Mutating a minibinder against a Comamonadaceae universal stress protein

The binder covers a surface of this universal stress protein made up of an exposed strand, a neighbouring helix, the N-terminus and nearby loops. The 80-residue binder pairs its first strand with the target's strand and rests its first helix beside the target's helix.

Target: MYQRIIVPVDGSQTSNQALATALGLARESGGRVRLVHVVEEMAYLTGYDQFGGYAGDLQKIMRETGAGILASGVATAREAGVEAEEVLYDNLGERLPEVVADEARRWNADLIVVGTHGRRGVGRILMGSGAEQIVRMAPVPVLVIRSPRADAGEAAKT

Starting binder: EPINSLYDLYFISPGETPALAYQDKDGNIVLEIEDKNGKIKIYTFPLDANSEDSEKTLLKILKEAQERIDEFIAEEEAAQ

Backbone model:
């Protein structure tokens, strides 16, 4: 149980803490992790796709950044003594929640561990839209980690 | 409202028999399972947020929670 854990990573402190939790669980279970990164739609935010070409340059930079994020995560897993695999999704139109659900099916995952910056709510966590969509679409249990340090950060004091 | 110490966490099981585990105000993990009649079974798992082995304890709790969910599903099917 909990032998094959998917961890979406984006280089944030929150996703790094989710990875640390997943590695701790995998080490204790004798399992392994698969790190998933989906290139952000930064080109979408720039609008250069509408004018041709500049979105491609941004996507290439973000792809290279994502490869670095994955390599760092694999190195962290190796230091923890956990076998890790990586996959990078760099096509426009691929969405993280759909990719994670499909990876869970194809790779026979038994757990997804994801981080969130979500706010606390009455009786439930108020998750960011990404984590909520992962929970909604997941074919397996989801462990959602909200970092106390991210919550205690300068932007989120309440 | 359940918050806080080492992690704010939620464990969400998919399927027709929804189960939710969350941390309560004392840091314990609470598992709630609703049967087909709307009756709720509640399980509470102690978690010492200050323990050096908190991740090992968390894995044990998640395994026990899943076992309770699996037992509940099996009992529901057998009670047909």
């Amino acid at each position: 149980m909990y032998q094959r854990i998917i961890v979406p990573v984006d280089g944030s402190q929150t996703s790094n803490q989710a990875l640390a939790t997943a590695l701790g669980l995998a080490r204790e279970s004798g399992g392994r992790v698969r790190l998933v990164h989906v290139v952000e739609e930064m080109a979408y935010l720039t609008g250069y796709d509408q004018f041709g070409g500049y979105a491609g340059d941004l996507q290439k930079i973000m792809r290279e950044t994502g490869a670095g994020i994955l390599a760092s995560g694999v190195a962290t897993a190796r230091e923890a003594g956990v076998e890790a695999e990586e996959v990078l999704y760099d096509n426009l139109g691929e969405r993280l929640p759909e990719v994670v659900a499909d990876e869970a099916r194809r790779w026979n995952a038994d757990l997804i561990v994801v981080g969130t910056h979500g706010r606390r709510g009455v009786g439930r966590i108020l998750m960011g839209s990404g984590a909520e969509q992962i929970v909604r679409m997941a074919p397996v249990p989801v462990l959602v980690i909200r970092s106390p340090r991210a919550d205690a950060g300068e932007a989120a004091k309440t | 409202e359940p918050i806080n110490s080492l992690y704010d966490l939620y464990f969400i099981s998919p399927g027709e028999t929804p189960a939710l585990a969350y941390q309560d105000k004392d840091g314990n993990i609470v598992l709630e399972i609703e049967d087909k009649n709307g009756k709720i079974k509640i399980y509470t798992f102690p978690l010492d947020a200050n323990s050096e082995d908190s991740e090992k304890t968390l894995l044990k709790i998640l395994k026990e929670a899943q076992e309770r969910i699996d037992e509940f599903i099996a009992e529901e099917e057998a009670a047909q």

All structures and binding outcomes here are computer predictions, not measurements. Each candidate is compared with the working design, the best so far.

1. Problem: Binder Tyr10, in the first strand, touches target Arg124 and Ile125 and hydrogen-bonds to the backbones of Ile125 and Val144. What does Tyr10Leu do? Solution: The ranking is about the same, and tyrosine stays. Only the backbone bond to Val144 survives, suggesting that strand pairing matters more here than the ring.

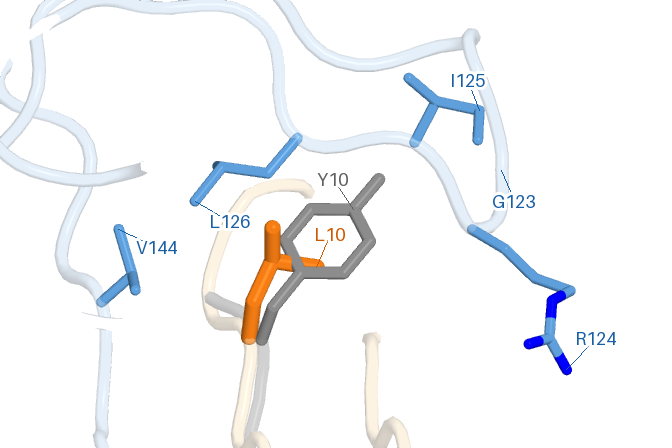
Tyr10Leu near target Arg124, Ile125 and Val144, with the old side chain gray, the new one orange and target residues blue. Throughout, dashed lines are the polar contacts of just the one model drawn; the text counts only contacts that most of the models share.

2. Problem: Binder Glu55, in the first helix, grazes target Ala20, Thr21, Gly24 and Leu25. How does Glu55Tyr fare? Solution: It ranks far higher and becomes the working design. The ring lies against Thr21 and Gly24, probably filling the hollow left by glycine's lack of a side chain. Binder Tyr7 also gains contact with target Gln17, Ser147 and Pro148, while binder Tyr10 loses its bond to Ile125.

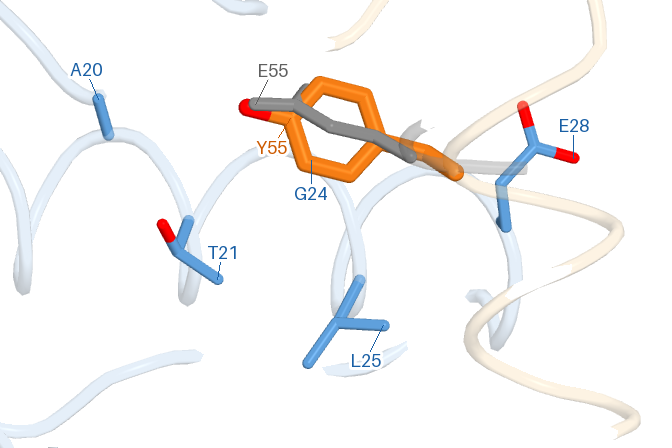
Glu55Tyr beside target Thr21 and Gly24.

3. Problem: Binder Leu6, in a loop, brushes target Pro148. What follows from Leu6Asn? Solution: The modelled interface improves, and the mutation is kept. Asparagine touches Pro148 just as lightly, and binder Phe11 loses contact with target Leu143, so the contacts do not explain the gain.

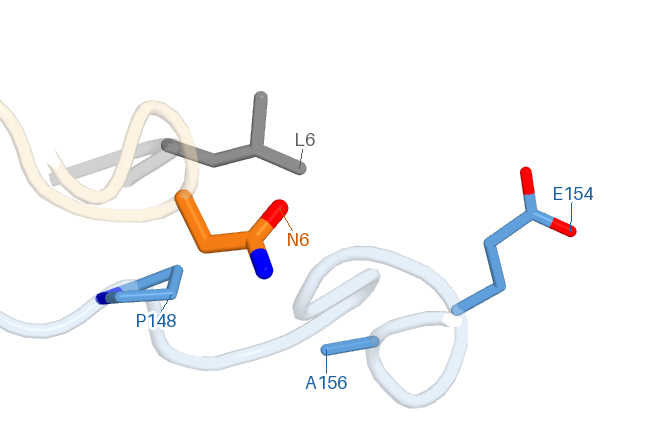
Leu6Asn near target Pro148.

4. Problem: Binder Leu20, in the second strand, rests on target Arg124. Where does Leu20Tyr rank? Solution: It ranks about level, so leucine remains. Tyrosine makes no lasting target contact, which suggests the original one contributes little.

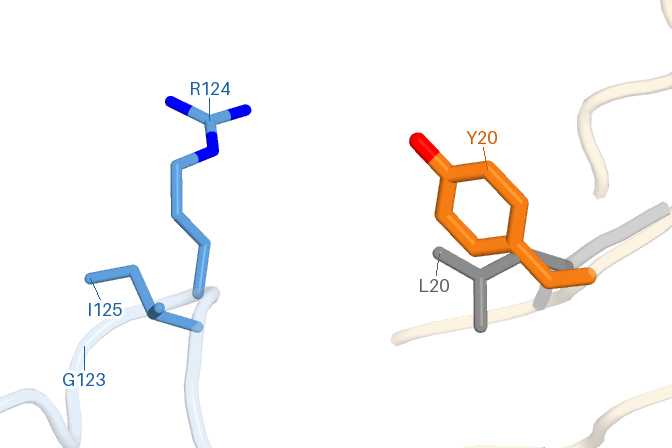
Leu20Tyr near target Arg124.

5. Problem: Binder Tyr55 lies against Thr21 and Gly24 of the target helix. What happens with Tyr55Arg? Solution: The modelled interface deteriorates sharply, and tyrosine stays. Arginine only skims target Ala20, Gly24, Leu25 and Glu28. A flexible, charged chain seems a poor match for this shallow patch.

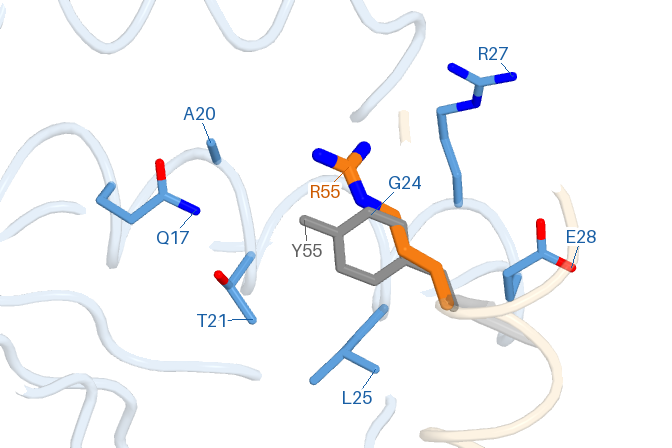
Tyr55Arg beside target Thr21, Gly24 and Glu28.

6. Problem: Binder Tyr10 now touches target Arg146 and pairs with the Val144 backbone. How does Tyr10Trp compare? Solution: It ranks lower and is dropped. Tryptophan keeps the pairing and touches target Ile125, Val144 and Arg146. Binder Leu9 and Phe11 also reach target Leu143, and binder Glu1 forms a salt bridge with target Arg27. These added contacts leave the decline unexplained, though the larger ring may fit awkwardly.

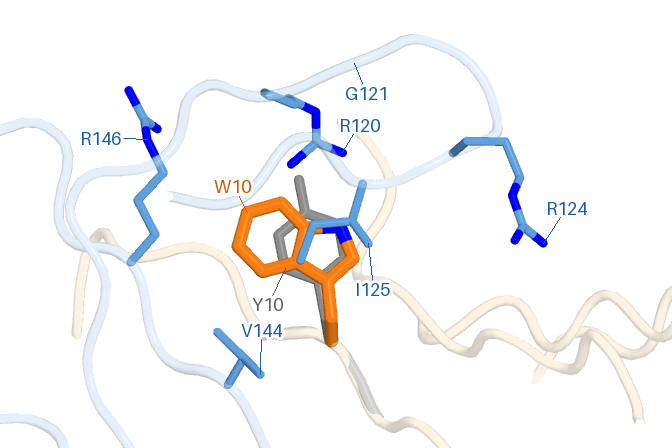
Tyr10Trp among target Ile125, Val144 and Arg146.

7. Problem: Binder Asn4, in a loop, touches and hydrogen-bonds to target Gln17. What is the effect of Asn4Thr? Solution: It is expected to hurt binding greatly, so asparagine is retained. Threonine hardly reaches Gln17, and its shorter, branched side chain probably cannot span the distance needed for the bond.

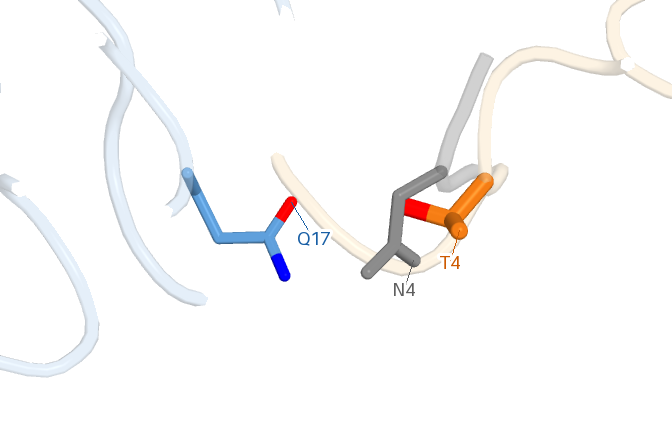
Asn4Thr beside target Gln17.

8. Problem: Binder Tyr55 covers target Thr21 and Gly24. What does removing its hydroxyl through Tyr55Phe do? Solution: The candidate ranks far lower and is set aside. The ring keeps both contacts, but binder Asn4 loses its hold on target Gln17. The hydroxyl may help seat the binder, although no hydrogen bond of its own is evident.

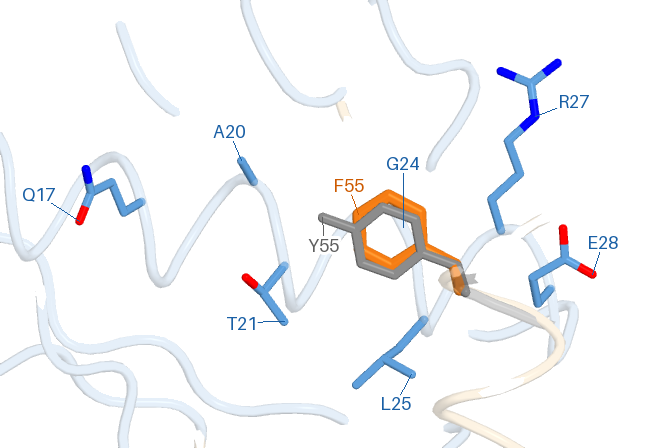
Tyr55Phe near target Gln17, Thr21 and Gly24.

9. Problem: Binder Tyr7, in a loop, touches target Gln17, Ile145, Ser147 and Pro148. How does Tyr7Gln fare? Solution: The modelled interface deteriorates, and tyrosine stays. Glutamine keeps the Ile145 contact and hydrogen-bonds to target Thr21, while binder Asn4 parts from Gln17. The new bond may pull the loop out of place.

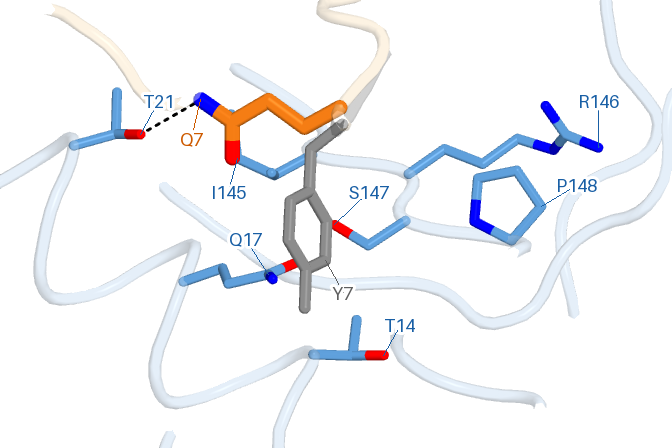
Tyr7Gln among target Gln17, Thr21 and Ile145.

10. Problem: Binder Tyr10 pairs with target Val144 and leans on Arg146. What comes of Tyr10Arg? Solution: It ranks far lower and is not kept. Arginine preserves the pairing, touches target Ile125 and bonds to its backbone. The likely cost is positive charge near target Arg124 and Arg146.

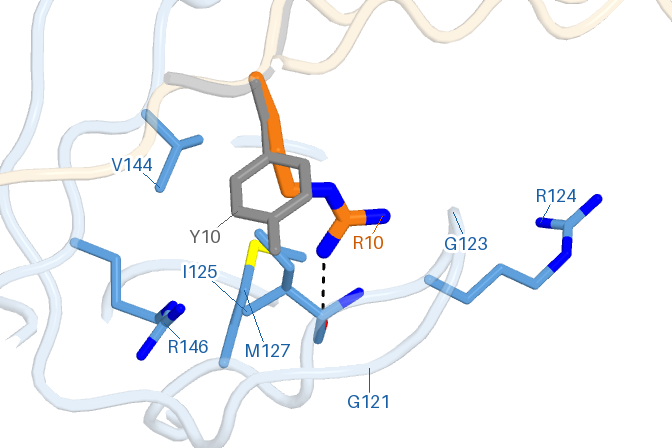
Tyr10Arg among target Arg124, Ile125 and Arg146.

11. Problem: Binder Phe11, in the first strand, contacts target Tyr2 and Pro141. What does Phe11Met do? Solution: The modelled interface deteriorates markedly, so phenylalanine remains. Methionine holds only Pro141, suggesting that a broad ring is needed to cover both residues.

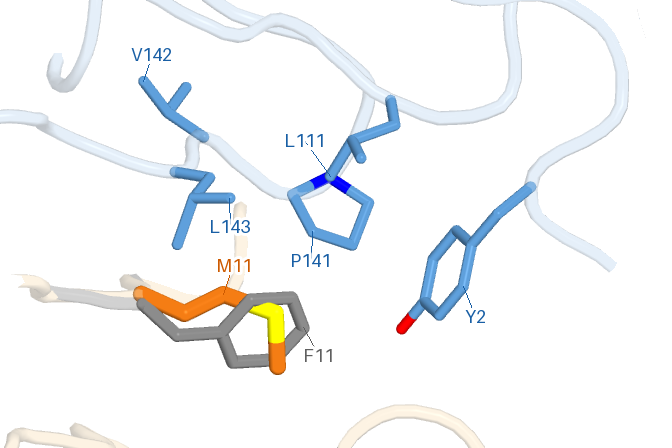
Phe11Met near target Tyr2 and Pro141.

12. Problem: Binder Tyr22, in the second strand, touches target Gly123. Where does Tyr22Ser rank? Solution: The ranking hardly moves, and the working design stands. Serine has no persistent target contact, while binder Tyr7 picks up target Arg146. The ring at position 22 appears dispensable.

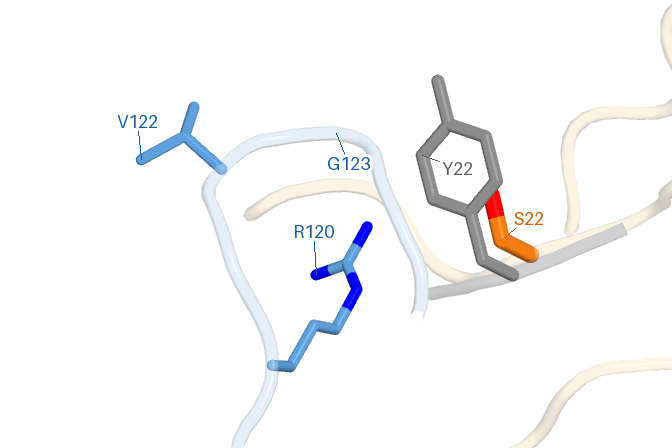
Tyr22Ser near target Gly123.

13. Problem: Binder Leu20 sits against target Arg124. How does Leu20Phe compare? Solution: It is roughly a tie, and leucine stays. Phenylalanine touches target Arg124 and Ile125, and binder Glu32 forms a salt bridge with Arg124. Extra contact with this target loop seems to bring little.

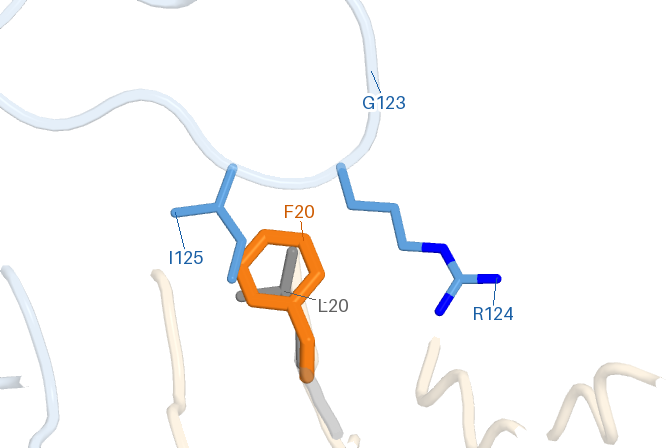
Leu20Phe beside target Arg124 and Ile125.

14. Problem: Binder Ser13, in the loop after the first strand, has no lasting target contact. What follows from Ser13Pro? Solution: It is expected to help and joins the working design. Proline only grazes target Pro141, so the benefit may come from stiffening the backbone where the strand ends.

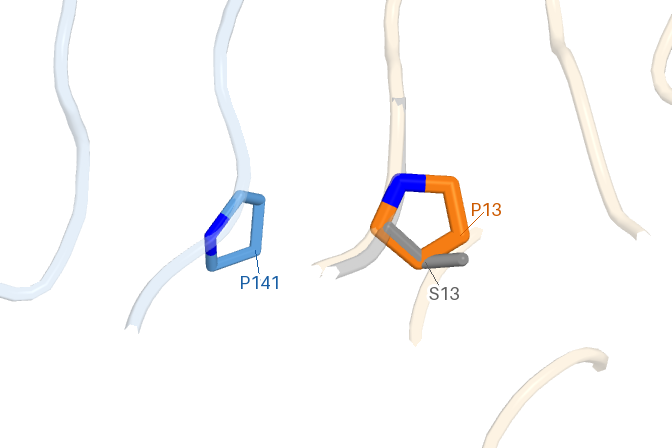
Ser13Pro near target Pro141.

15. Problem: Binder Asp8, in the first strand, lies against target Arg146, making a salt bridge and a backbone hydrogen bond. What happens with Asp8Lys? Solution: It ranks far lower, and aspartate stays. The binder shifts, and Lys8 bonds to the backbones of target Gly121 and Val144. Binder Asn4 and Tyr7 leave target Gln17, while new contacts form with target Arg124, Leu143 and Val144. Repulsion from Arg146 plausibly drives the move.

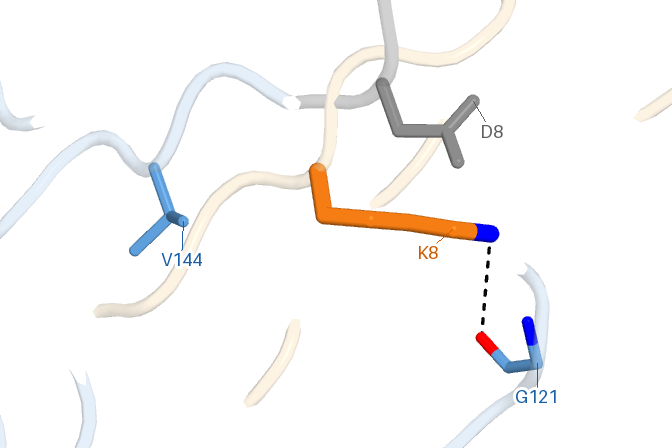
Asp8Lys near target Gly121 and Val144, with the old binder laid onto the new pose.

16. Problem: Binder Leu9, in the first strand, touches target Ile145. How does Leu9Phe fare? Solution: It is expected to hurt considerably and is dropped. The ring meets target Leu143 instead, as does binder Leu62, and binder Asn4 and Tyr7 lose target Gln17. The added bulk probably disturbs the preceding loop.

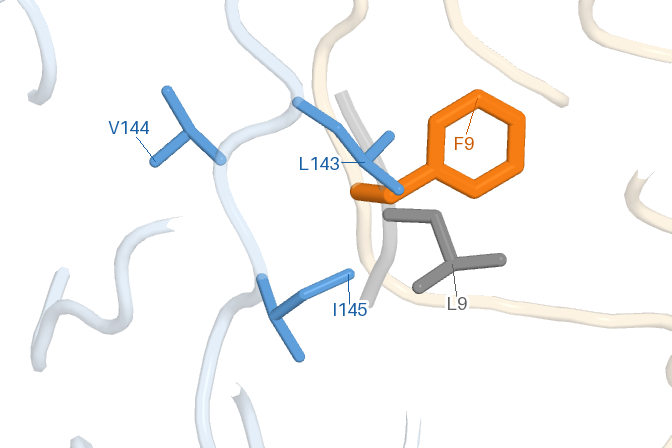
Leu9Phe beside target Leu143 and Ile145.

17. Problem: Binder Tyr7 now hydrogen-bonds to target Gln13 and touches Gln17, Ile145 and Ser147. What does Tyr7Ser do? Solution: The ranking is essentially unchanged, and tyrosine stays. Serine makes only glancing contacts, and binder Leu9 gains target Leu143. Binder Asn4 keeps its bond to Gln17, which may be why serine is tolerated where glutamine is not.

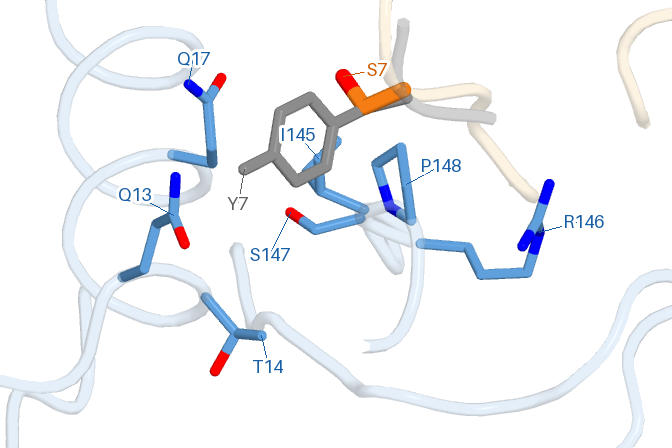
Tyr7Ser among target Gln13, Gln17, Ile145 and Ser147.

The best design is Leu6Asn + Ser13Pro + Glu55Tyr. It ranks far higher than the start, and its interface is predicted with confidence.

Final binder: EPINSNYDLYFIPPGETPALAYQDKDGNIVLEIEDKNGKIKIYTFPLDANSEDSYKTLLKILKEAQERIDEFIAEEEAAQ

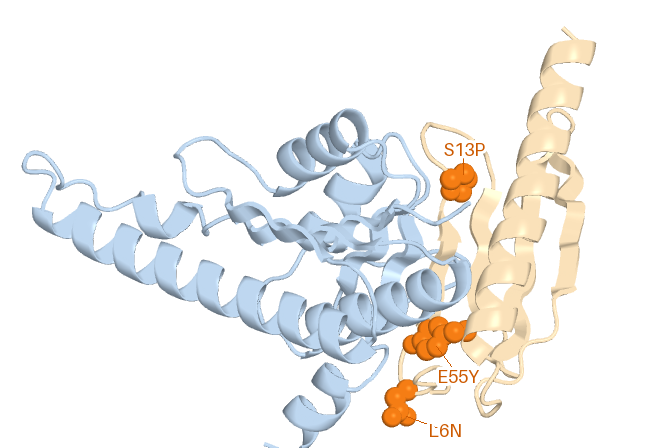
The final complex, with the target pale blue, the binder pale orange and the mutated side chains as orange spheres.

The predictions favor a binder strand whose positions 8, 10 and 12 pair with the backbones of target Arg146, Val144 and Val142. Along it they prefer aspartate at 8 facing Arg146, leucine at 9 against target Ile145, tyrosine or leucine at 10, and phenylalanine at 11 across target Tyr2 and Pro141, with proline at 13 just beyond the strand.

They also favor binder Tyr55, hydroxyl included, over target Thr21 and Gly24, binder Asn4 bonded to target Gln17, and asparagine over leucine at 6. Binder Leu58, Leu59 and Leu62 cover target Leu25, though no candidate tests them. Binder positions 20 and 22 appear forgiving, and 7 accepts serine. The changes to avoid are positive charge at binder positions 8, 10 or 55, extra bulk at 9 or 10, and those that draw Asn4 away from target Gln17.